Scientist: What surface does this nanobody cover on its target, an AsnC/Lrp ligand binding domain-containing transcription regulator from Chloroflexota?

The target sequence is: MKAHVLVKTQKMETANVVEVMRRVKGVVVADLTFGSYDAIAIVEAEDLNAPGRAIIREIRTLSGILDTITCLAVGATTPAGSR

The starting binder is: EVQLLESGGGLVQAGDSLRLSCAASGRTSLVYSMGWFRQAPGKEREFVAAINWRDGSTYYADSVKGRFTISRDNAKNTVYLQMNSLKPEDTAIYYCAATFLKGEDYIPRSDRYFYWGQGTQVTVSS

Here is the predicted structure of the unmutated complex.
């Protein structure tokens, strides 16, 4: 299961926030973005419910994050397609 | 990036005191808490004490309450651990650590500290 977490950060703190998001267990990618949001994190969790929501909540509690929007990834590639 | 440098460890006798220091450098603006963990040979890493970087609230493991005091010097970006009435069971490598996660629930959890020092040995002989 993958989720894309779009992040707004405090001014001047985006690079620090991205570095710290990469250290959160379950975050497999974190990058700066340009546009309506300042950064993105990609979260992988074994379970769509409790473990995944816990990681996303942990991201929201990081110092320097003002807001997040979470988009759940929907089956663009399936395990059967990966065989 | 945050760098943490511990100092002050050593060999002492039971009942003695030691003061550990941890200097933080780099991009410290987002640090929420700094604290100390310890690990004895063959044991899991154990929470010792932490201090909130903004408001100075302190947190202690039950095993050290009343004997250890954590404090900070914000001008020097340094945290201190005053360890009094040391016991042989306090023998361990002491690690300074920093977290950016806001919340008291994260304070004692070593897997929620993102930056770590290299450690300083404290040995208490009987």

Colleague: Two helical stretches and adjoining loops, with nonpolar side chains among charged ones. Numbering runs sequentially along each chain, not by an antibody scheme. All structures and outcomes here are model predictions, untested by experiment.

Scientist: The best binder so far is always our template. In its CDR3, Phe100 lies against target Val20 and hydrogen-bonds to Ser63, while Tyr106 grazes target Glu58 and Thr61. Is the F100I, Y106P mutant predicted to retain less affinity?

Colleague: Yes, less, with no reliable pose. Either mutation could distort the loop.

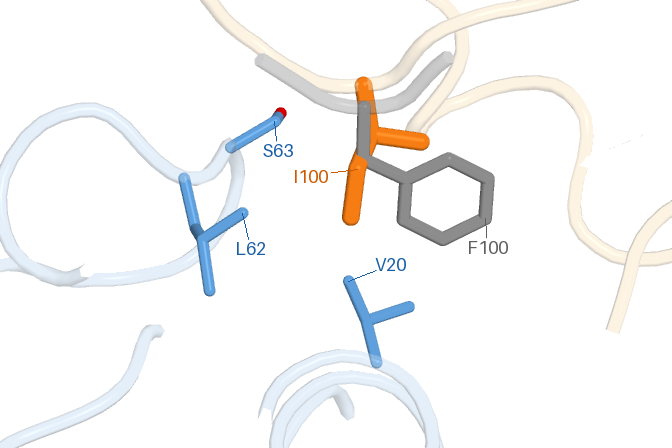
F100I near target Val20, Leu62 and Ser63, with old side chains gray, new ones orange and target residues blue. In every panel, a dashed line is a polar contact in that particular model; the text goes by what most predictions agree on, which may be fewer bonds.

Scientist: Binder Lys102 touches target Thr61 and Ser63, bonding to Thr61 backbone to backbone. Could K102Q give a tighter predicted hold?

Colleague: No, a similar one. Glutamine keeps that backbone bond, so the charge seems dispensable.

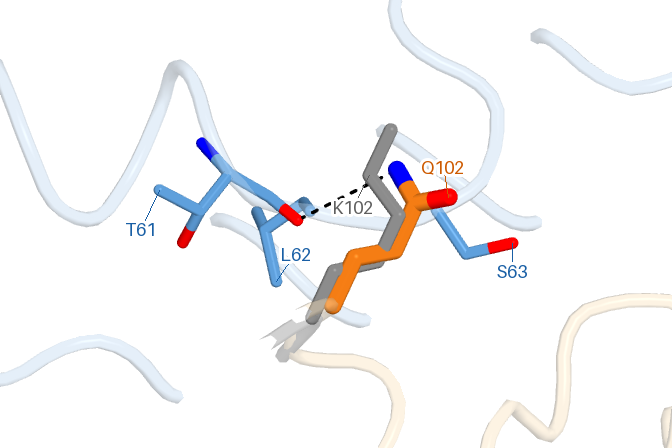
K102Q near target Thr61, Leu62 and Ser63.

Scientist: In CDR3, Arg112 forms a salt bridge with target Glu58, and Phe114 rests on target Val20, Arg23 and Leu62. What do R112K and F114Y do to the modelled interaction?

Colleague: They tighten it greatly and enter the template. Lys112 keeps the bridge, while Tyr114 adds target Val24 and a hydrogen bond to Glu58. Fuller packing may help, but neither mutation can take sole credit.

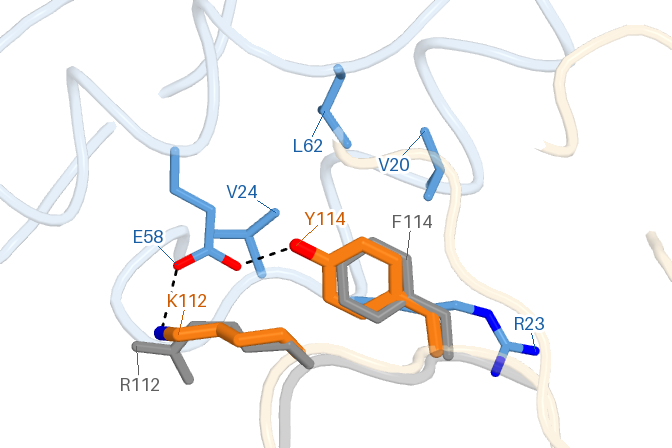
F114Y and R112K near target Val20, Arg23, Val24, Glu58 and Leu62.

Scientist: Does Y114D, replacing the ring on that patch, leave less predicted affinity?

Colleague: Yes, far less. Aspartate makes no lasting contact, probably because a short, charged side chain suits neither the nonpolar patch nor nearby target Glu58.

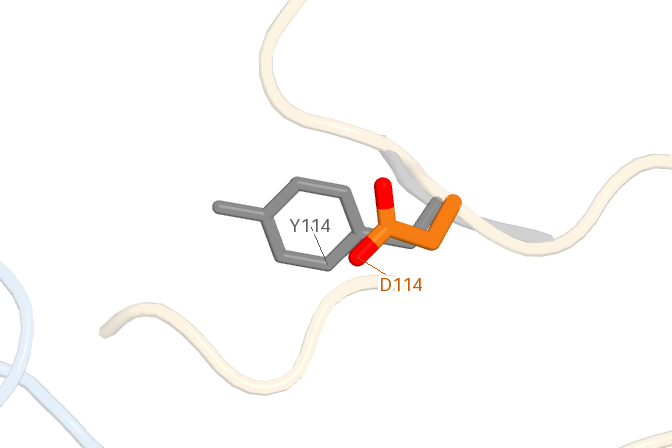
Y114D, with the old binder laid onto the new pose and no target residue close enough to draw.

Scientist: Binder Tyr106 now touches target Thr61 and hydrogen-bonds to Arg57. Could Y106F tighten the predicted hold?

Colleague: No, it stays similar. Phenylalanine keeps the Thr61 contact, so the lost hydrogen bond apparently matters little.

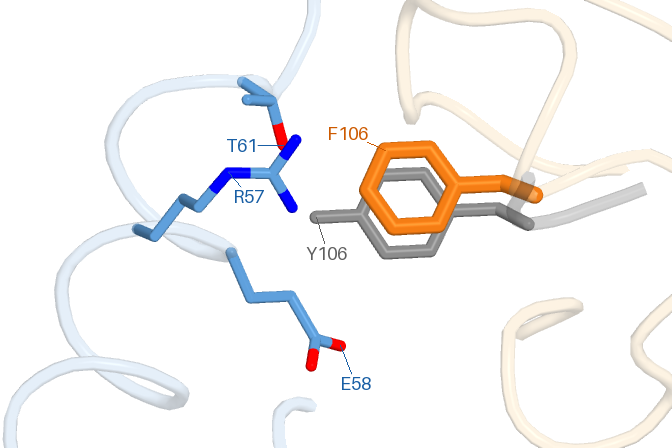
Y106F near target Arg57, Glu58 and Thr61.

Scientist: Binder Tyr114 covers its patch, and Tyr115 leans on target Arg23. What do Y114L and Y115F do in the model?

Colleague: They loosen the interaction sharply, and no dependable pose emerges. Leucine may be a poor substitute for a flat ring, though Y115F could contribute.

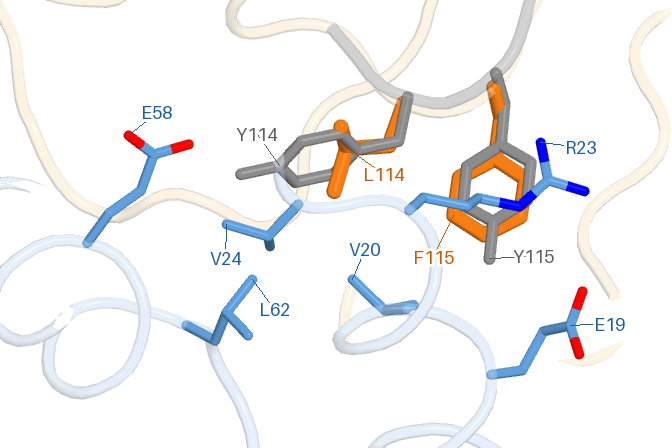
Y114L and Y115F near target Glu19, Val20, Arg23, Val24, Glu58 and Leu62.

Scientist: Binder Asp105 only brushes target Arg57. Does D105I, paired with Y114K on the patch, leave less predicted affinity?

Colleague: Yes, far less, and the placement is uncertain. Lysine beside target Arg23 and nonpolar residues is a plausible cause, but it isn't isolated.

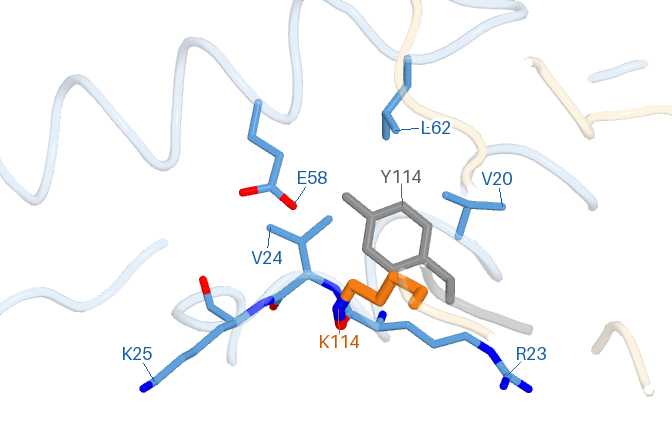
Y114K near target Val20, Arg23, Val24, Lys25, Glu58 and Leu62.

Scientist: Trp53 in CDR2 has no stable target contact. Could W53L give a tighter predicted hold?

Colleague: Yes, and it joins the template. Leucine makes no steady contact either, but binder Arg54 gains a hydrogen bond to target Ser63. That bond also appears in mutants that don't improve, so the cause is unclear.

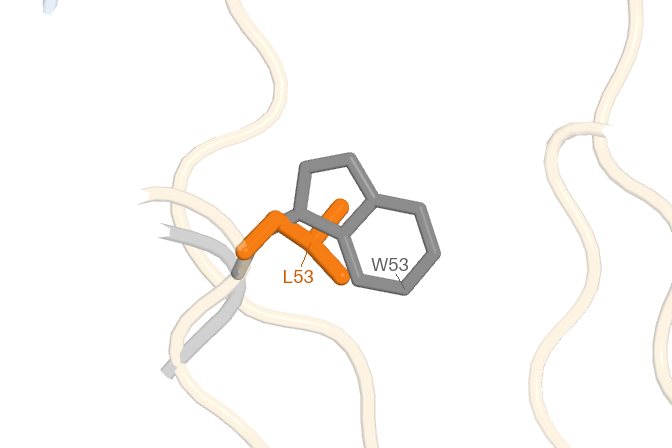
W53L, with no target residue close enough to draw.

Scientist: Leu30 in CDR1 touches target Glu13, Asn16, Ser63 and Gly64, and binder Tyr106 touches target Thr61. What do L30R and Y106W do to the computed interaction?

Colleague: They loosen it. Arg30 gains a salt bridge with target Glu13 and a hydrogen bond to Gln10, and Trp106 reaches target Arg57. Perhaps these don't repay position 30's lost Asn16 packing and backbone bond to Ser63.

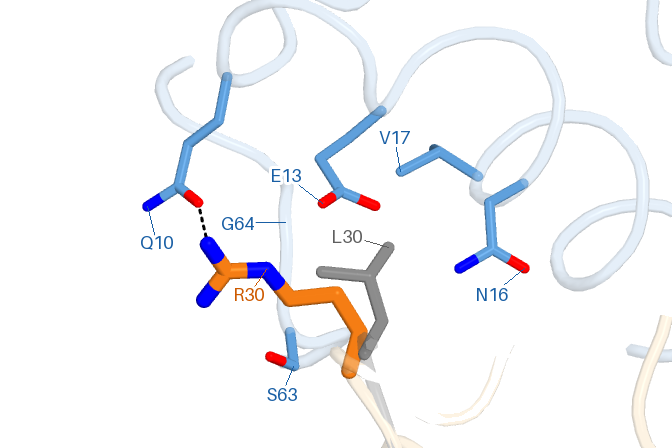
L30R near target Gln10, Glu13, Asn16, Val17, Ser63 and Gly64.

Scientist: Binder Phe100 now meets target Asn16 and Val20, and Tyr106 still meets target Thr61. Is the F100P, Y106S mutant predicted to retain less affinity?

Colleague: No, it holds more and becomes the template. Pro100 nestles against target Val20 and Leu62 and keeps the backbone bond to Ser63, while Ser106 has no steady contact. Proline may stiffen the loop in a useful shape, though either mutation could be responsible.

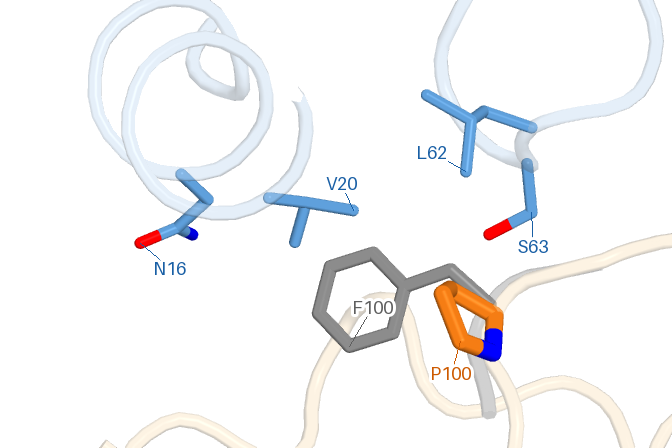
F100P near target Asn16, Val20, Leu62 and Ser63.

Scientist: Val31 in CDR1 has no lasting contact, and binder Tyr114 still bonds to target Glu58. Could V31I with Y114F tighten the predicted hold?

Colleague: No, it stays similar. Ile31 remains uninvolved, and Phe114 keeps the packing without the Glu58 bond. The ring seems to matter more than its hydroxyl.

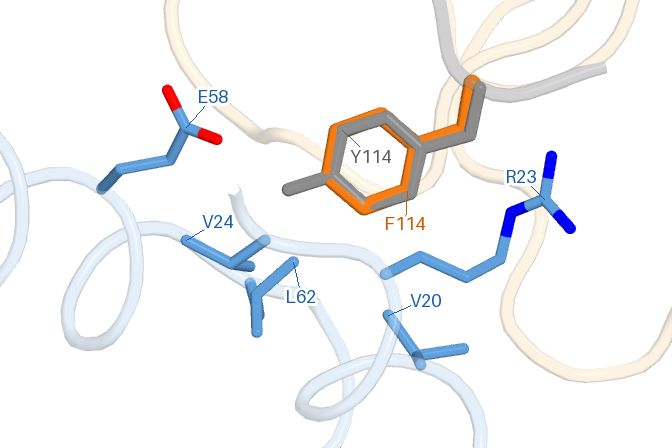
Y114F near target Val20, Arg23, Val24, Glu58 and Leu62.

Scientist: Binder Ser33, like Val31, lacks steady contacts. What do V31I and S33I do in the model?

Colleague: Nothing notable; the interaction holds. Neither isoleucine engages the target, which probably explains it.

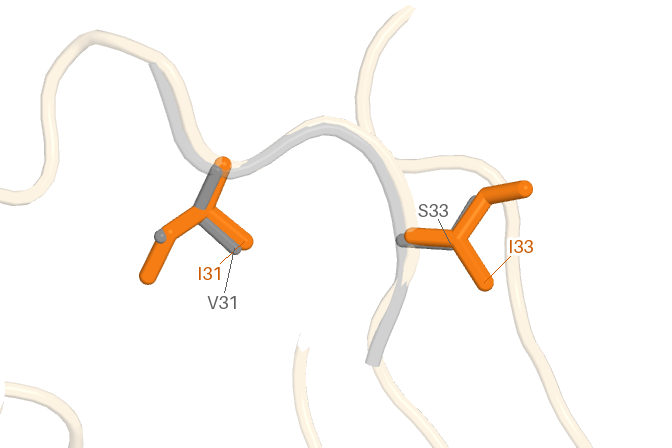
V31I and S33I, with no target residue close enough to draw.

Scientist: Binder Leu30 now sits against target Glu13, Asn16 and Val17, and Tyr115 against target Arg23. Do L30F and Y115N leave less predicted affinity?

Colleague: Yes, far less, with no trustworthy pose. Phenylalanine may crowd the helix, or asparagine may give up useful packing.

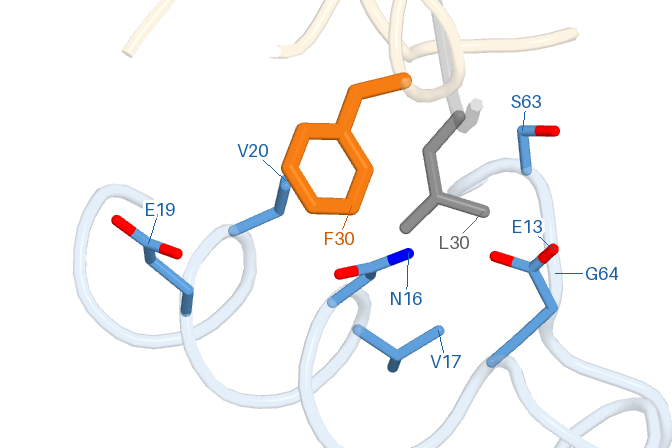
L30F near target Glu13, Asn16, Val17, Glu19, Val20, Ser63 and Gly64.

Scientist: Binder Leu101 touches target Glu58, Thr61 and Leu62, near Tyr114's patch. Could L101H with Y114Q tighten the predicted hold?

Colleague: No, it is far looser, and the model finds no convincing placement. Both put polar groups by target Leu62, likely weakening nonpolar packing.

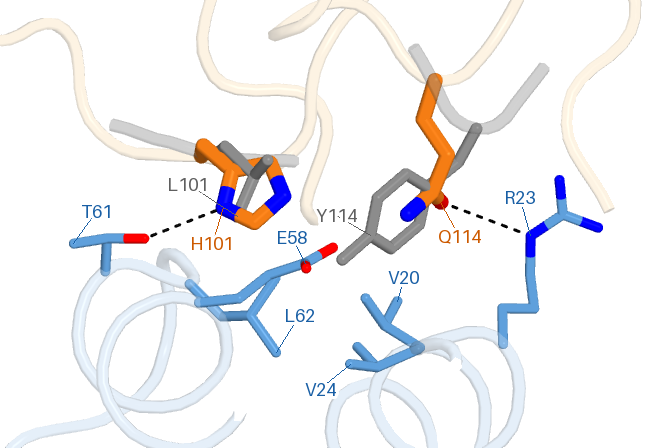
Y114Q and L101H near target Val20, Arg23, Val24, Glu58, Thr61 and Leu62.

Scientist: What does S33I alone, at a position without steady contacts, do to the modelled interaction?

Colleague: Little changes. Ile33 stays off the target, and binder Lys102 stops packing against target Thr61 at no evident cost.

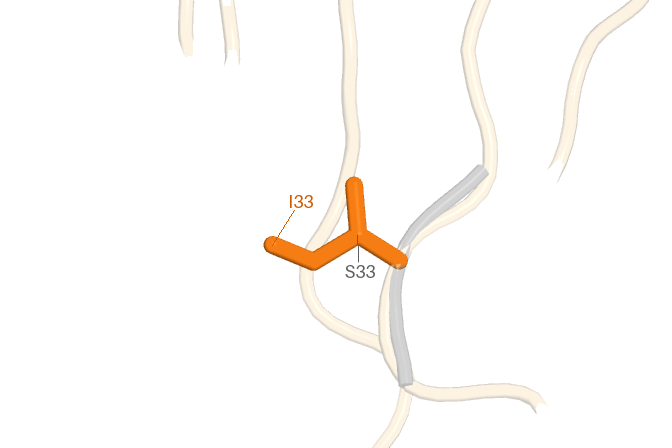
S33I, with no target residue close enough to draw.

Scientist: Does L30S, at the leucine against target Glu13, Asn16 and Val17, leave less predicted affinity?

Colleague: Yes, far less. Serine only skims target Val20, and the backbone bond to Ser63 disappears. It is probably too small and polar to fill the space.

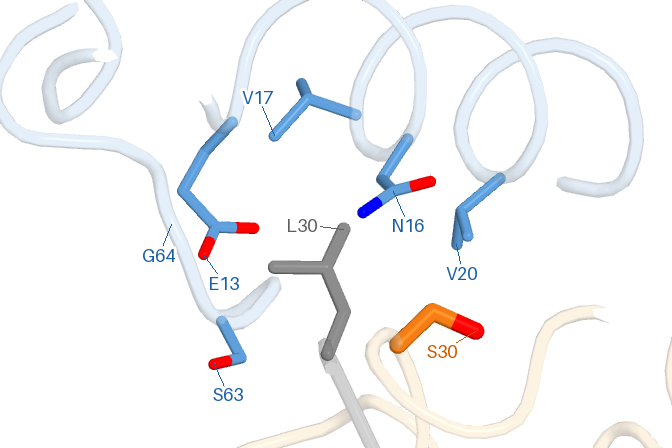
L30S near target Glu13, Asn16, Val17, Val20, Ser63 and Gly64.

Scientist: Could L30M, at that same leucine, tighten the predicted hold?

Colleague: No, it loosens. Methionine touches target Asn16, Val17, Val20 and Ser63, but loses Glu13 and the backbone bond. Leucine's branched shape seems to matter, beyond being nonpolar.

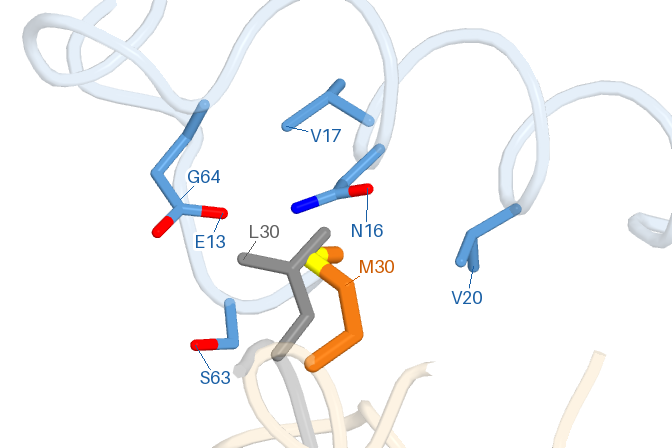
L30M near target Glu13, Asn16, Val17, Val20, Ser63 and Gly64.

Scientist: Which design is best overall?

Colleague: The template carrying W53L, F100P, Y106S, R112K and F114Y. Its predicted binding is far better than at the start, with moderate confidence in the interface.

Its sequence is: EVQLLESGGGLVQAGDSLRLSCAASGRTSLVYSMGWFRQAPGKEREFVAAINLRDGSTYYADSVKGRFTISRDNAKNTVYLQMNSLKPEDTAIYYCAATPLKGEDSIPRSDKYYYWGQGTQVTVSS

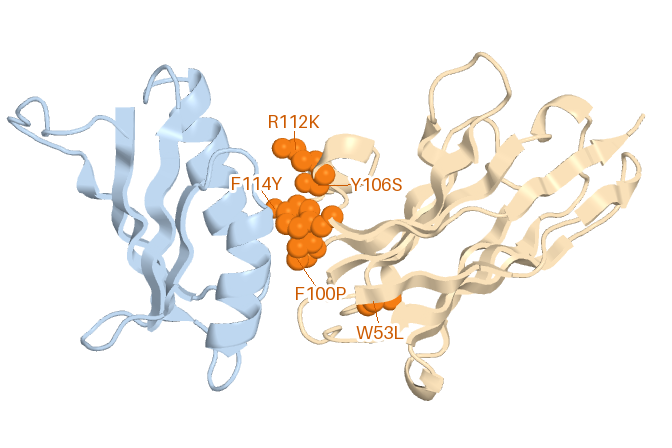
The final complex, with the target pale blue, the binder pale orange and side chains that differ from the start as orange spheres.

Scientist: So what does this target want from a binder?

Colleague: The predictions favor an aromatic ring at binder position 114, over target Val20, Arg23, Val24 and Leu62, and leucine at 30, against target Glu13, Asn16 and Val17. The best design also has Pro100 and Leu101 against target Leu62, backbone bonds from positions 100 and 102 to target Ser63 and Thr61, a positive residue at 112 facing target Glu58, and Tyr115 on target Arg23. Binder positions 31, 33, 102 and 106 tolerate some change. Avoid losing the ring at 114 or swapping Leu30, since every mutant that does either is predicted to bind less well, even one that gains a salt bridge.